Editing a minibinder against an IclR family transcriptional regulator

The target, from the Burkholderia cepacia complex and possibly one domain of the full protein: MSPTRDAEAEIVALAAATDMSVAAATLGPLGPTVIRLEESARPQHVSLQVGTVMSLVNTAIGRIFAAGMSDDVLAGLLADEPVRLAGGATQVDDAFRARLATIRTDELDFAFDAPVPGIGTIAAPVFDHTGSIRLVIAIIGSSRGFPRGPDSALAHTLLAATRRLSWRFGWIGE

The starting binder, 79 residues long: MSRRREEYSRLRSRLIREMVEFLERVREAVARGATPEDLEKIIDEFEEFLEKSPLNPPVEKYVRLFRLFVEDQYRRAQQ

Structure prediction before any mutation:
Amino acid sequence: MSPTRDAEAEIVALAAATDMSVAAATLGPLGPTVIRLEESARPQHVSLQVGTVMSLVNTAIGRIFAAGMSDDVLAGLLADEPVRLAGGATQVDDAFRARLATIRTDELDFAFDAPVPGIGTIAAPVFDHTGSIRLVIAIIGSSRGFPRGPDSALAHTLLAATRRLSWRFGWIGE
Amino acid sequence: MSRRREEYSRLRSRLIREMVEFLERVREAVARGATPEDLEKIIDEFEEFLEKSPLNPPVEKYVRLFRLFVEDQYRRAQQ
């Protein structure tokens, strides 16, 4: 029962429809881990590959996983996360908690020009039958011209795909 | 050099996929009503798997994190 295998058709279709790279990540013992990458025909300067462990704080993929974690799992992962921060901040603070609360409501997060300048990312969770996050799917491209806001066609396309996958994994959140 | 990078990358990708599959085994076991003893057996298998890995991962650290996930999944099933 590989989550990558179950999501393969949606990942390929998203990359084709958006002409952008699409990544799928799952929670591994080291934190959010890329398990599938479909690269666009228009390569970007992104050093991402299967096995990349995503920062829980600094990436959209990571923050979506963080929003779905229990406090003890999150604390455990953050204690061991190698964190590079502008300005040196590494801890869960009120701004980070507020962002996670927004993600829990929107089921969506973005990253622009950070942590990688020039890169835009939108990410959304896929839920399983327990309501836990099984995967996070991200669309990655150039931040210049990257569609913004939760009402964009790109956001709509991603959320439709993640909803279809969630139903496939037995999620019944109506 | 490319061949060695490809082999390392392949081994690393396999290690990560197997670790993810262990988490899937926990999810499936909990869904079928696994006892704490059943889950401890999966944790033992995970540790043994890491000890045999040619990449020599940090076994104690990874087992500690894995145990946190197992405990979290078990707690969610009790609610």

The site centers on a largely nonpolar stretch of the target, T26 to L30. Around it lie a loop bearing Q49 to V53, a helix with V73 and L77 between the acidic D72 and D80, and a strand carrying R134. The binder has three helices and meets this surface mostly with the first and third. All structures and binding outcomes here are computer predictions, with nothing measured. Each candidate is compared with the parent, meaning the best design so far.

The first candidate, E24L + Y62A, is predicted to bind more weakly. In the parent, binder E24 in helix 1 forms a salt bridge with target R134 and rests against P3, while binder Y62 in helix 3 covers target L30. Leucine cannot pair with arginine, and alanine has little surface to offer. Either loss could be responsible, and the candidate has no reliable pose to inspect.

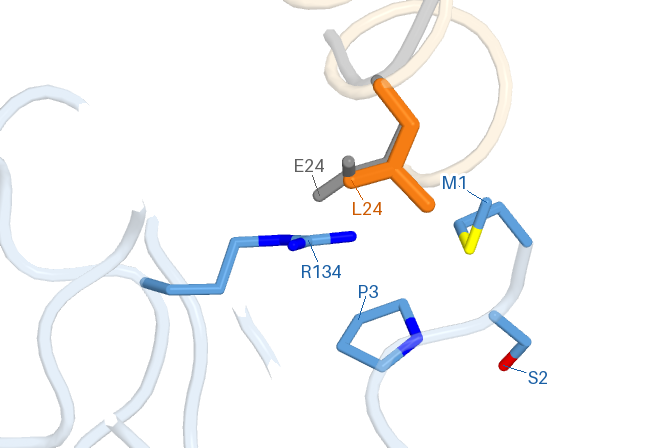
E24L overlaid on the parent's pose near target P3 and R134, with the old side chain gray, the new one orange and target residues blue. The close-ups each come from a single predicted structure, whose polar contacts are dashed; the discussion ignores those that don't recur across predictions.

E21M + E24A also underperforms in silico, and its placement is uncertain. Binder E21 only grazes the target's M1 and S2, whereas alanine at 24 again removes the charge facing R134. That makes the salt bridge the common suspect, although neither candidate tests it alone.

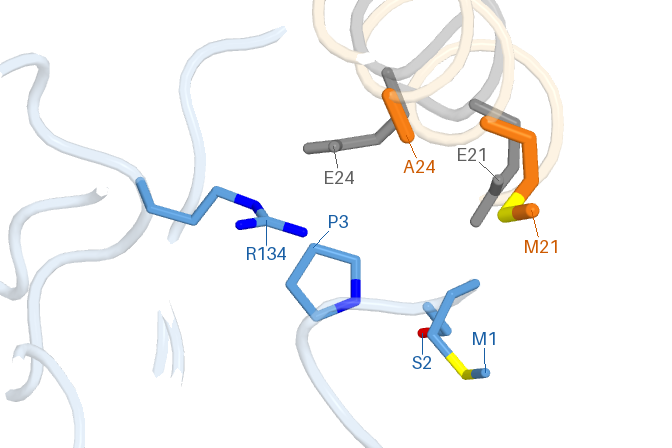
E21M + E24A beside target M1, S2, P3 and R134.

D72Y is expected to reduce affinity. Binder D72, in helix 3, sits close to the target's own D72, so removing a negative charge might seem attractive. But it also hydrogen-bonds to target S70 and lies against V73. No dependable pose emerges with tyrosine, which may be a poor substitute for that short-range polar contact.

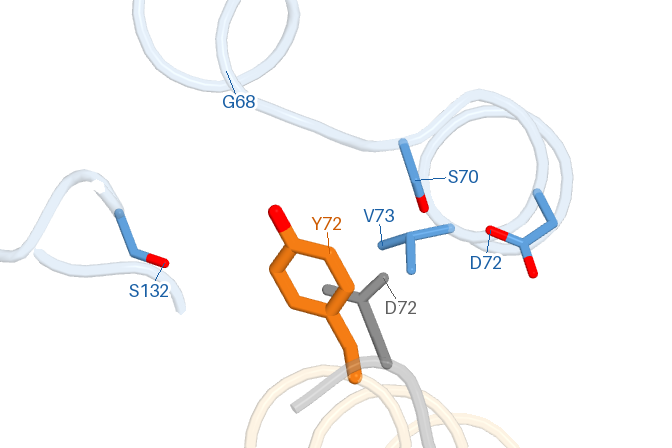
Binder D72Y with target S70, D72 and V73.

E18Q is expected to enhance affinity, and it is carried forward. Neither glutamate nor glutamine at this helix 1 position touches the target consistently. The edit removes a negative charge while keeping the side chain's size, but the contacts do not explain the gain.

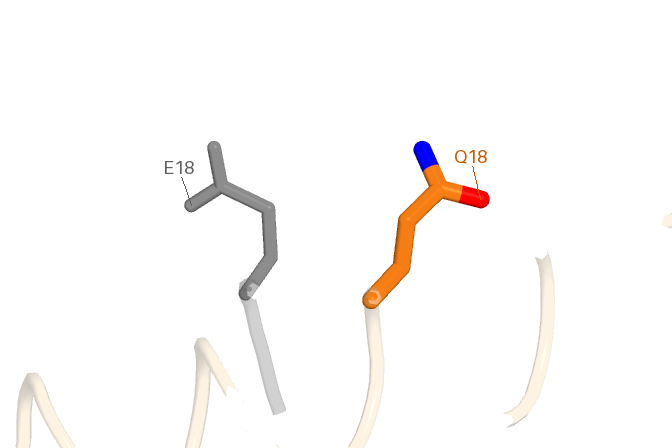
E18Q, with no target residue near enough to be drawn.

L65K + F69W is predicted to be damaging. Both positions are in helix 3: binder L65 lies along target G76, L77 and D80, and binder F69 sits among target L27, G28, P29, V73 and L77. Lysine could in principle pair with D80, but it also brings charge to a greasy contact, while tryptophan needs extra room. Without a trustworthy pose, these possibilities stay unresolved.

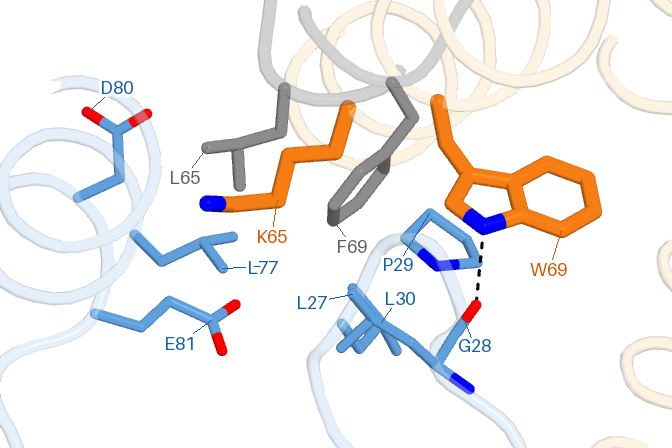
L65K + F69W among target L27, P29, L30, L77 and D80.

M19F is expected to be a much weaker binder. The parent's M19 reaches from helix 1 onto target P29 and L30. Phenylalanine is hydrophobic too, yet the model cannot place this candidate with confidence. A rigid ring probably cannot follow that surface as a flexible chain does.

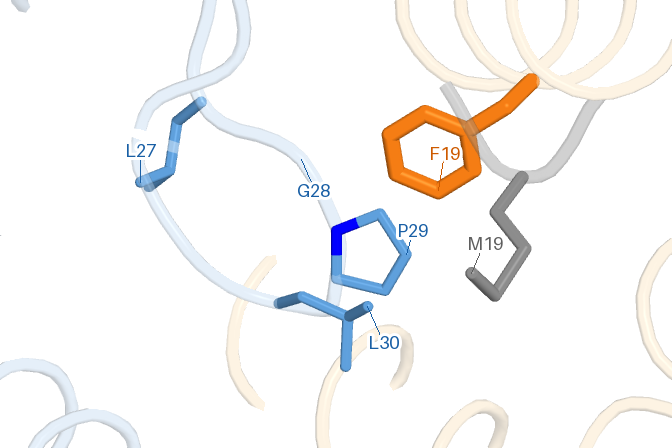
M19F next to target L27, G28, P29 and L30.

L23K is predicted to bind far more weakly. Binder L23, one turn further along, rests on target G28. Since glycine has no side chain, this is a close approach to the target's backbone. Lysine would likely bury a charge there without a partner, and no convincing pose is found.

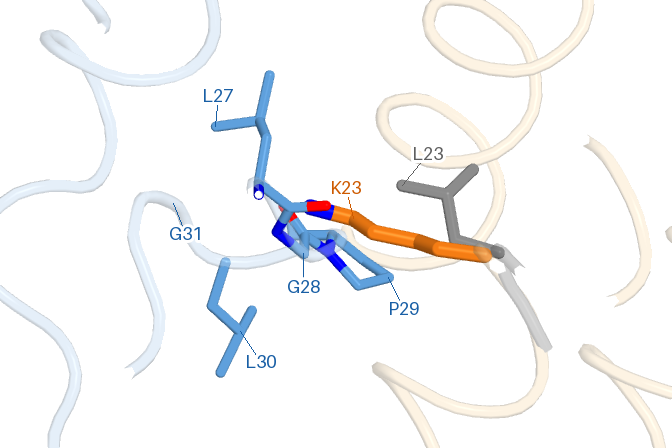
L23K overlaid on the parent's pose by target G28, P29 and L30.

E7R is predicted to be tolerated, with no real gain, so the parent stays. This position near the start of helix 1 makes no lasting target contact with either residue, which fits its indifference to a charge reversal.

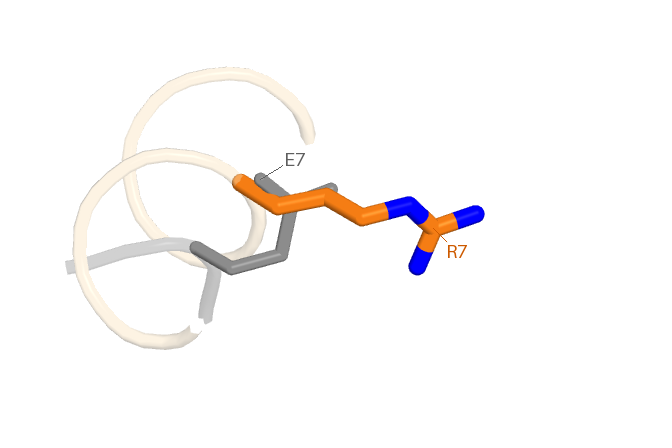
E7R, with no target residue within drawing range.

I16E underperforms badly in silico. Binder I16 in helix 1 lies against target G51, another glycine, and the glutamate version has no well-defined pose. A plausible reason is that a carboxylate pays heavily for shedding water here and is repelled by nearby backbone oxygens.

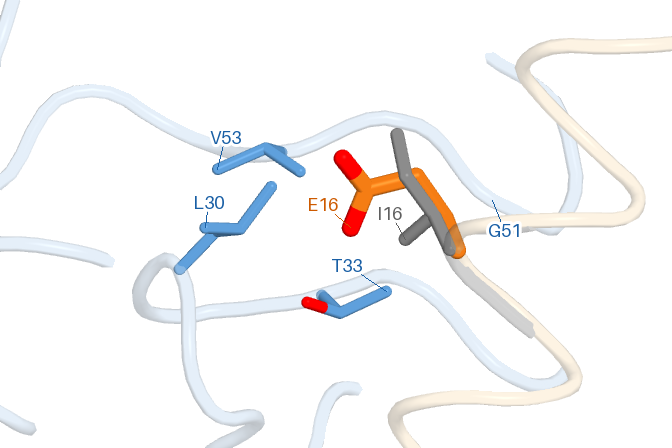
I16E overlaid on the parent's pose near target T33, G51 and V53.

E28M leaves predicted affinity about the same and is not kept. Binder E28 just brushes target M1, and methionine finds no steady contact. Added hydrophobicity seems to achieve little with nothing to lean against.

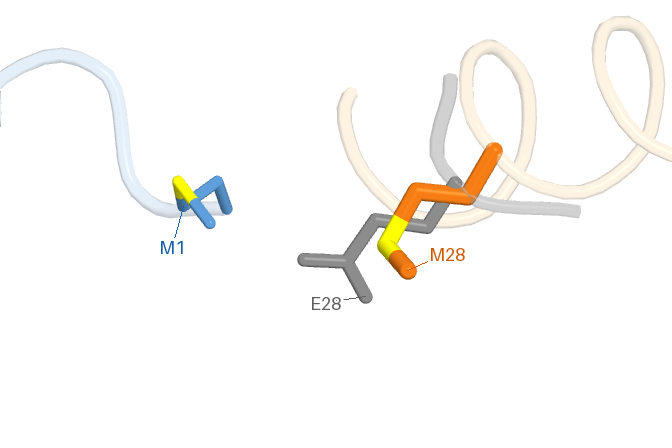
E28M near target M1.

F69W, now on its own, is expected to reduce affinity. It enlarges the binder ring that sits between target L27 to P29 and the helix residues V73 and L77, and the pose again becomes unreliable, suggesting limited space. This edit alone could account for the result of L65K + F69W, so the effect of lysine at 65 remains unknown.

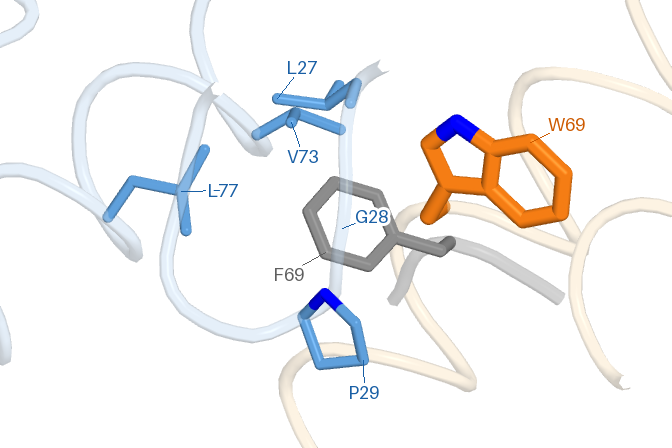
F69W amid target L27, G28, P29, V73 and L77.

I16T + E47K is predicted to bind more tightly and becomes the parent. Binder T16 keeps isoleucine's contact with target G51 and adds a hydrogen bond to its backbone. Threonine is branched like isoleucine, and unlike glutamate it is neutral and can donate a hydrogen bond. More of helix 1 engages too: binder S9 hydrogen-bonds to target Q49, binder S13 does so to the backbone of V50, and binder R17 leans on V50. Position 47, in helix 2, has no consistent target contact before or after. The contacts point to T16, but the two edits are not tested separately.

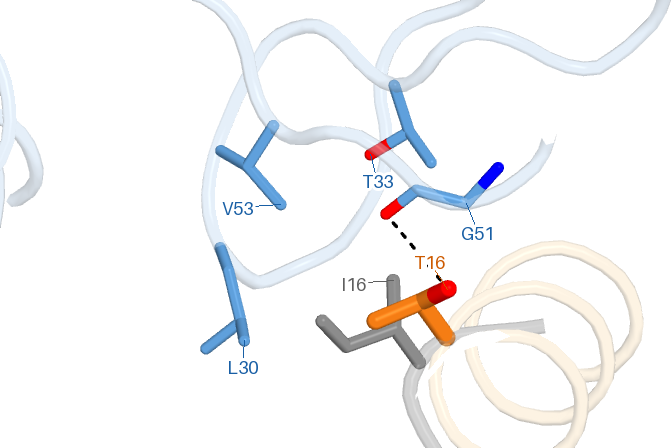
I16T with target L30, T33, G51 and V53.

F69I is expected to enhance affinity greatly, and it is carried forward as well. In the current parent, binder F69 holds only target L27. Isoleucine touches both L27 and P29, and binder L68 settles onto target V73. These changes come with the loss of binder V20's contact with target T26 and of a hydrogen bond from binder K61 to the backbone of target D80. Taken with the tryptophan result, this suggests that a compact aliphatic side chain seats helix 3 better than a ring.

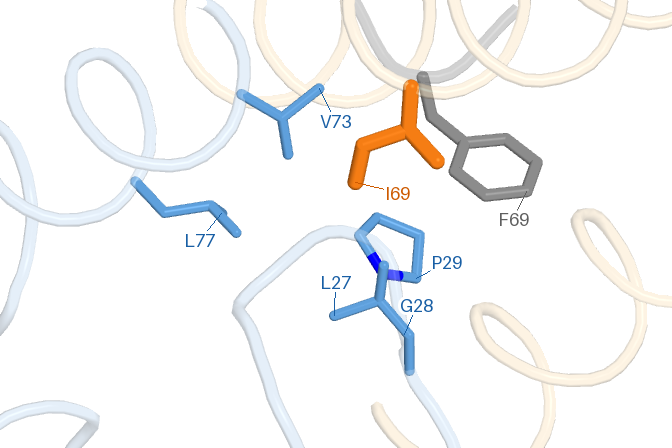
F69I between target L27, P29, V73 and L77.

M19F, tried again on this parent, is predicted to be severely damaging. Binder M19 still covers target P29 and L30, and phenylalanine again leaves the pose undetermined. The changes at 16 and 69 apparently have not made room for a ring here.

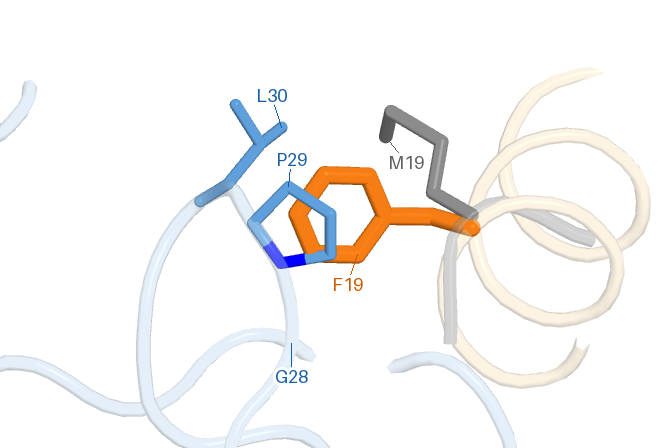
M19F overlaid on the parent's pose at target G28, P29 and L30.

E24D + D72S is expected to be a weaker binder. The shorter binder D24 keeps the salt bridge to target R134 but loses P3. Binder S72 merely skims target S70 and V73, where aspartate had a hydrogen bond and close packing. Binder V20 regains target T26 and binder R76 packs against S132, but binder S9, T16 and R17 lose their hydrogen bonds or packing at the target's Q49 to G51 loop. Either edit could be at fault, and keeping the salt bridge is not enough to protect the pair.

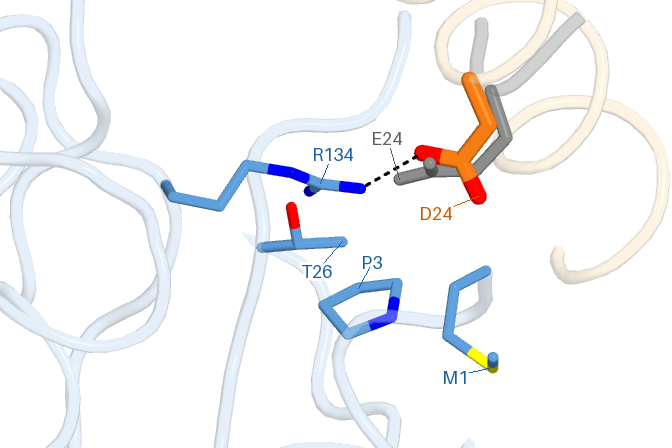
E24D with target P3, T26 and R134.

L68Y is predicted to reduce affinity sharply. Binder L68 lies against target D72 and V73, while tyrosine leaves both for G76. The distant hydrogen bond from binder S9 to target Q49 also disappears, so the larger side chain may shift the whole binder.

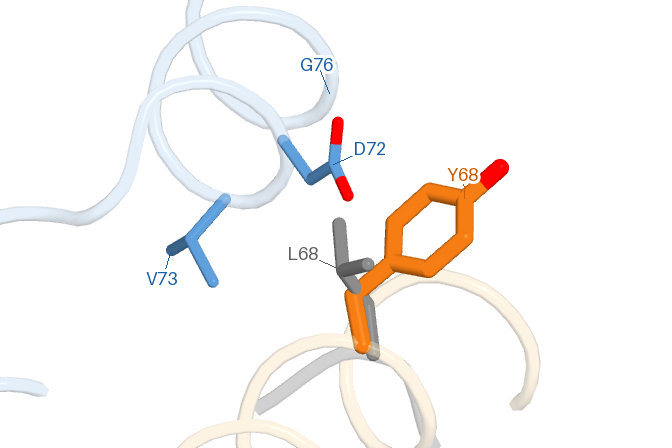
L68Y along target D72, V73 and G76.

L23G underperforms by a wide margin in silico. The binder's leucine covers target G28 and P29, and glycine makes no stable contact in its place. Glycine also tends to destabilize helices. With both lysine and glycine faring so poorly, this position appears to need nonpolar bulk.

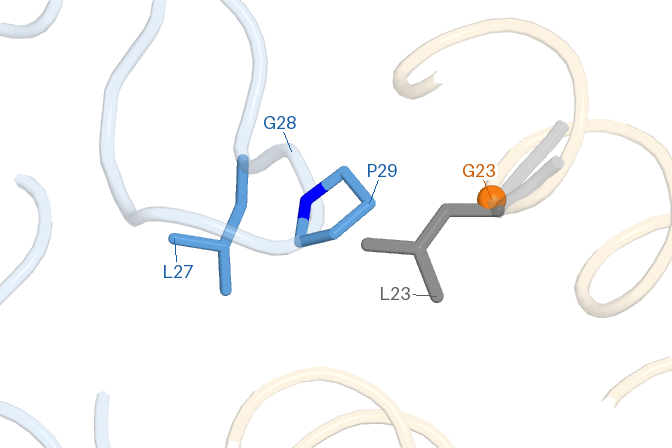
L23G opposite target L27, G28 and P29.

M19L + I69L is predicted to bind about as well as the parent, which stays in place. Binder L19 retains methionine's contacts with target P29 and L30. Binder L69 keeps P29 and trades L27 for V73. Both positions seem to accept a similarly sized aliphatic residue, though small opposing effects could cancel.

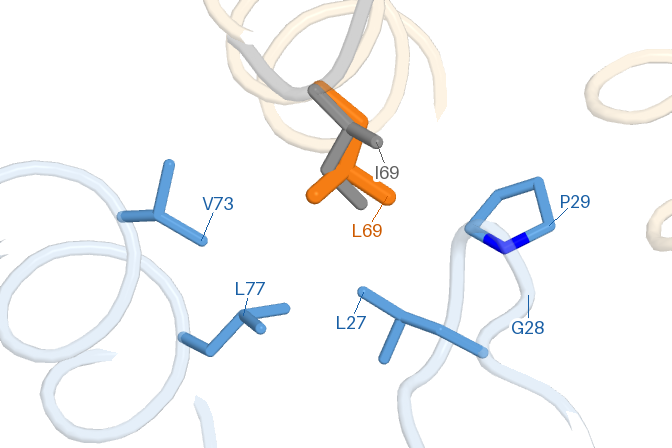
I69L with target L27, P29, V73 and L77.

The best design overall is the starting binder with I16T + E18Q + E47K + F69I. It has a confidently modelled interface and is predicted to bind far more tightly than the start.

Its sequence: MSRRREEYSRLRSRLTRQMVEFLERVREAVARGATPEDLEKIIDEFKEFLEKSPLNPPVEKYVRLFRLIVEDQYRRAQQ

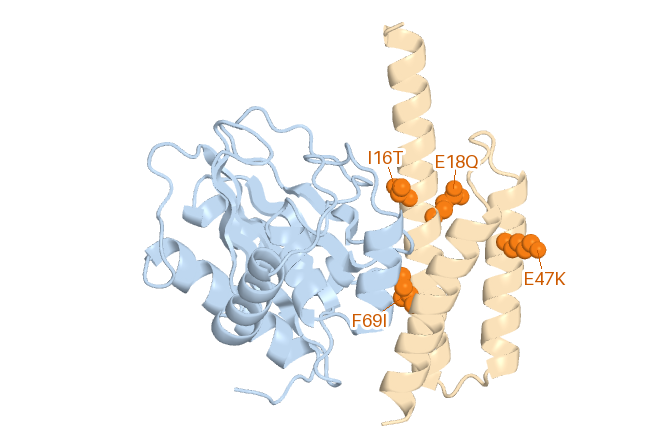
The final complex, with the target pale blue, the binder pale orange and the side chains that differ from the start as orange spheres.

For this target, the predictions favor a close nonpolar fit around L27 to L30 and the neighboring V73 and L77. Binder 19 suits methionine and probably leucine, 23 and 68 suit leucine, and 69 suits isoleucine, with leucine apparently acceptable. Binder F46, Y62, L65 and F66 complete this surface, although none is tested alone.

Around that core, the predictions favor well-placed polar groups: threonine at binder 16 against the target's G51 backbone, S9 and S13 along the same loop, glutamate at 24 facing target R134, and aspartate at 72 bonding to target S70. The support for T16 and E24 comes from paired edits. Q18 is favored for reasons the contacts do not reveal, while positions 7 and 28 look permissive. The things to avoid are aromatic rings at binder 19, 68, 69 and 72, glutamate at 16, lysine or glycine at 23, and shortening 24 and 72 together.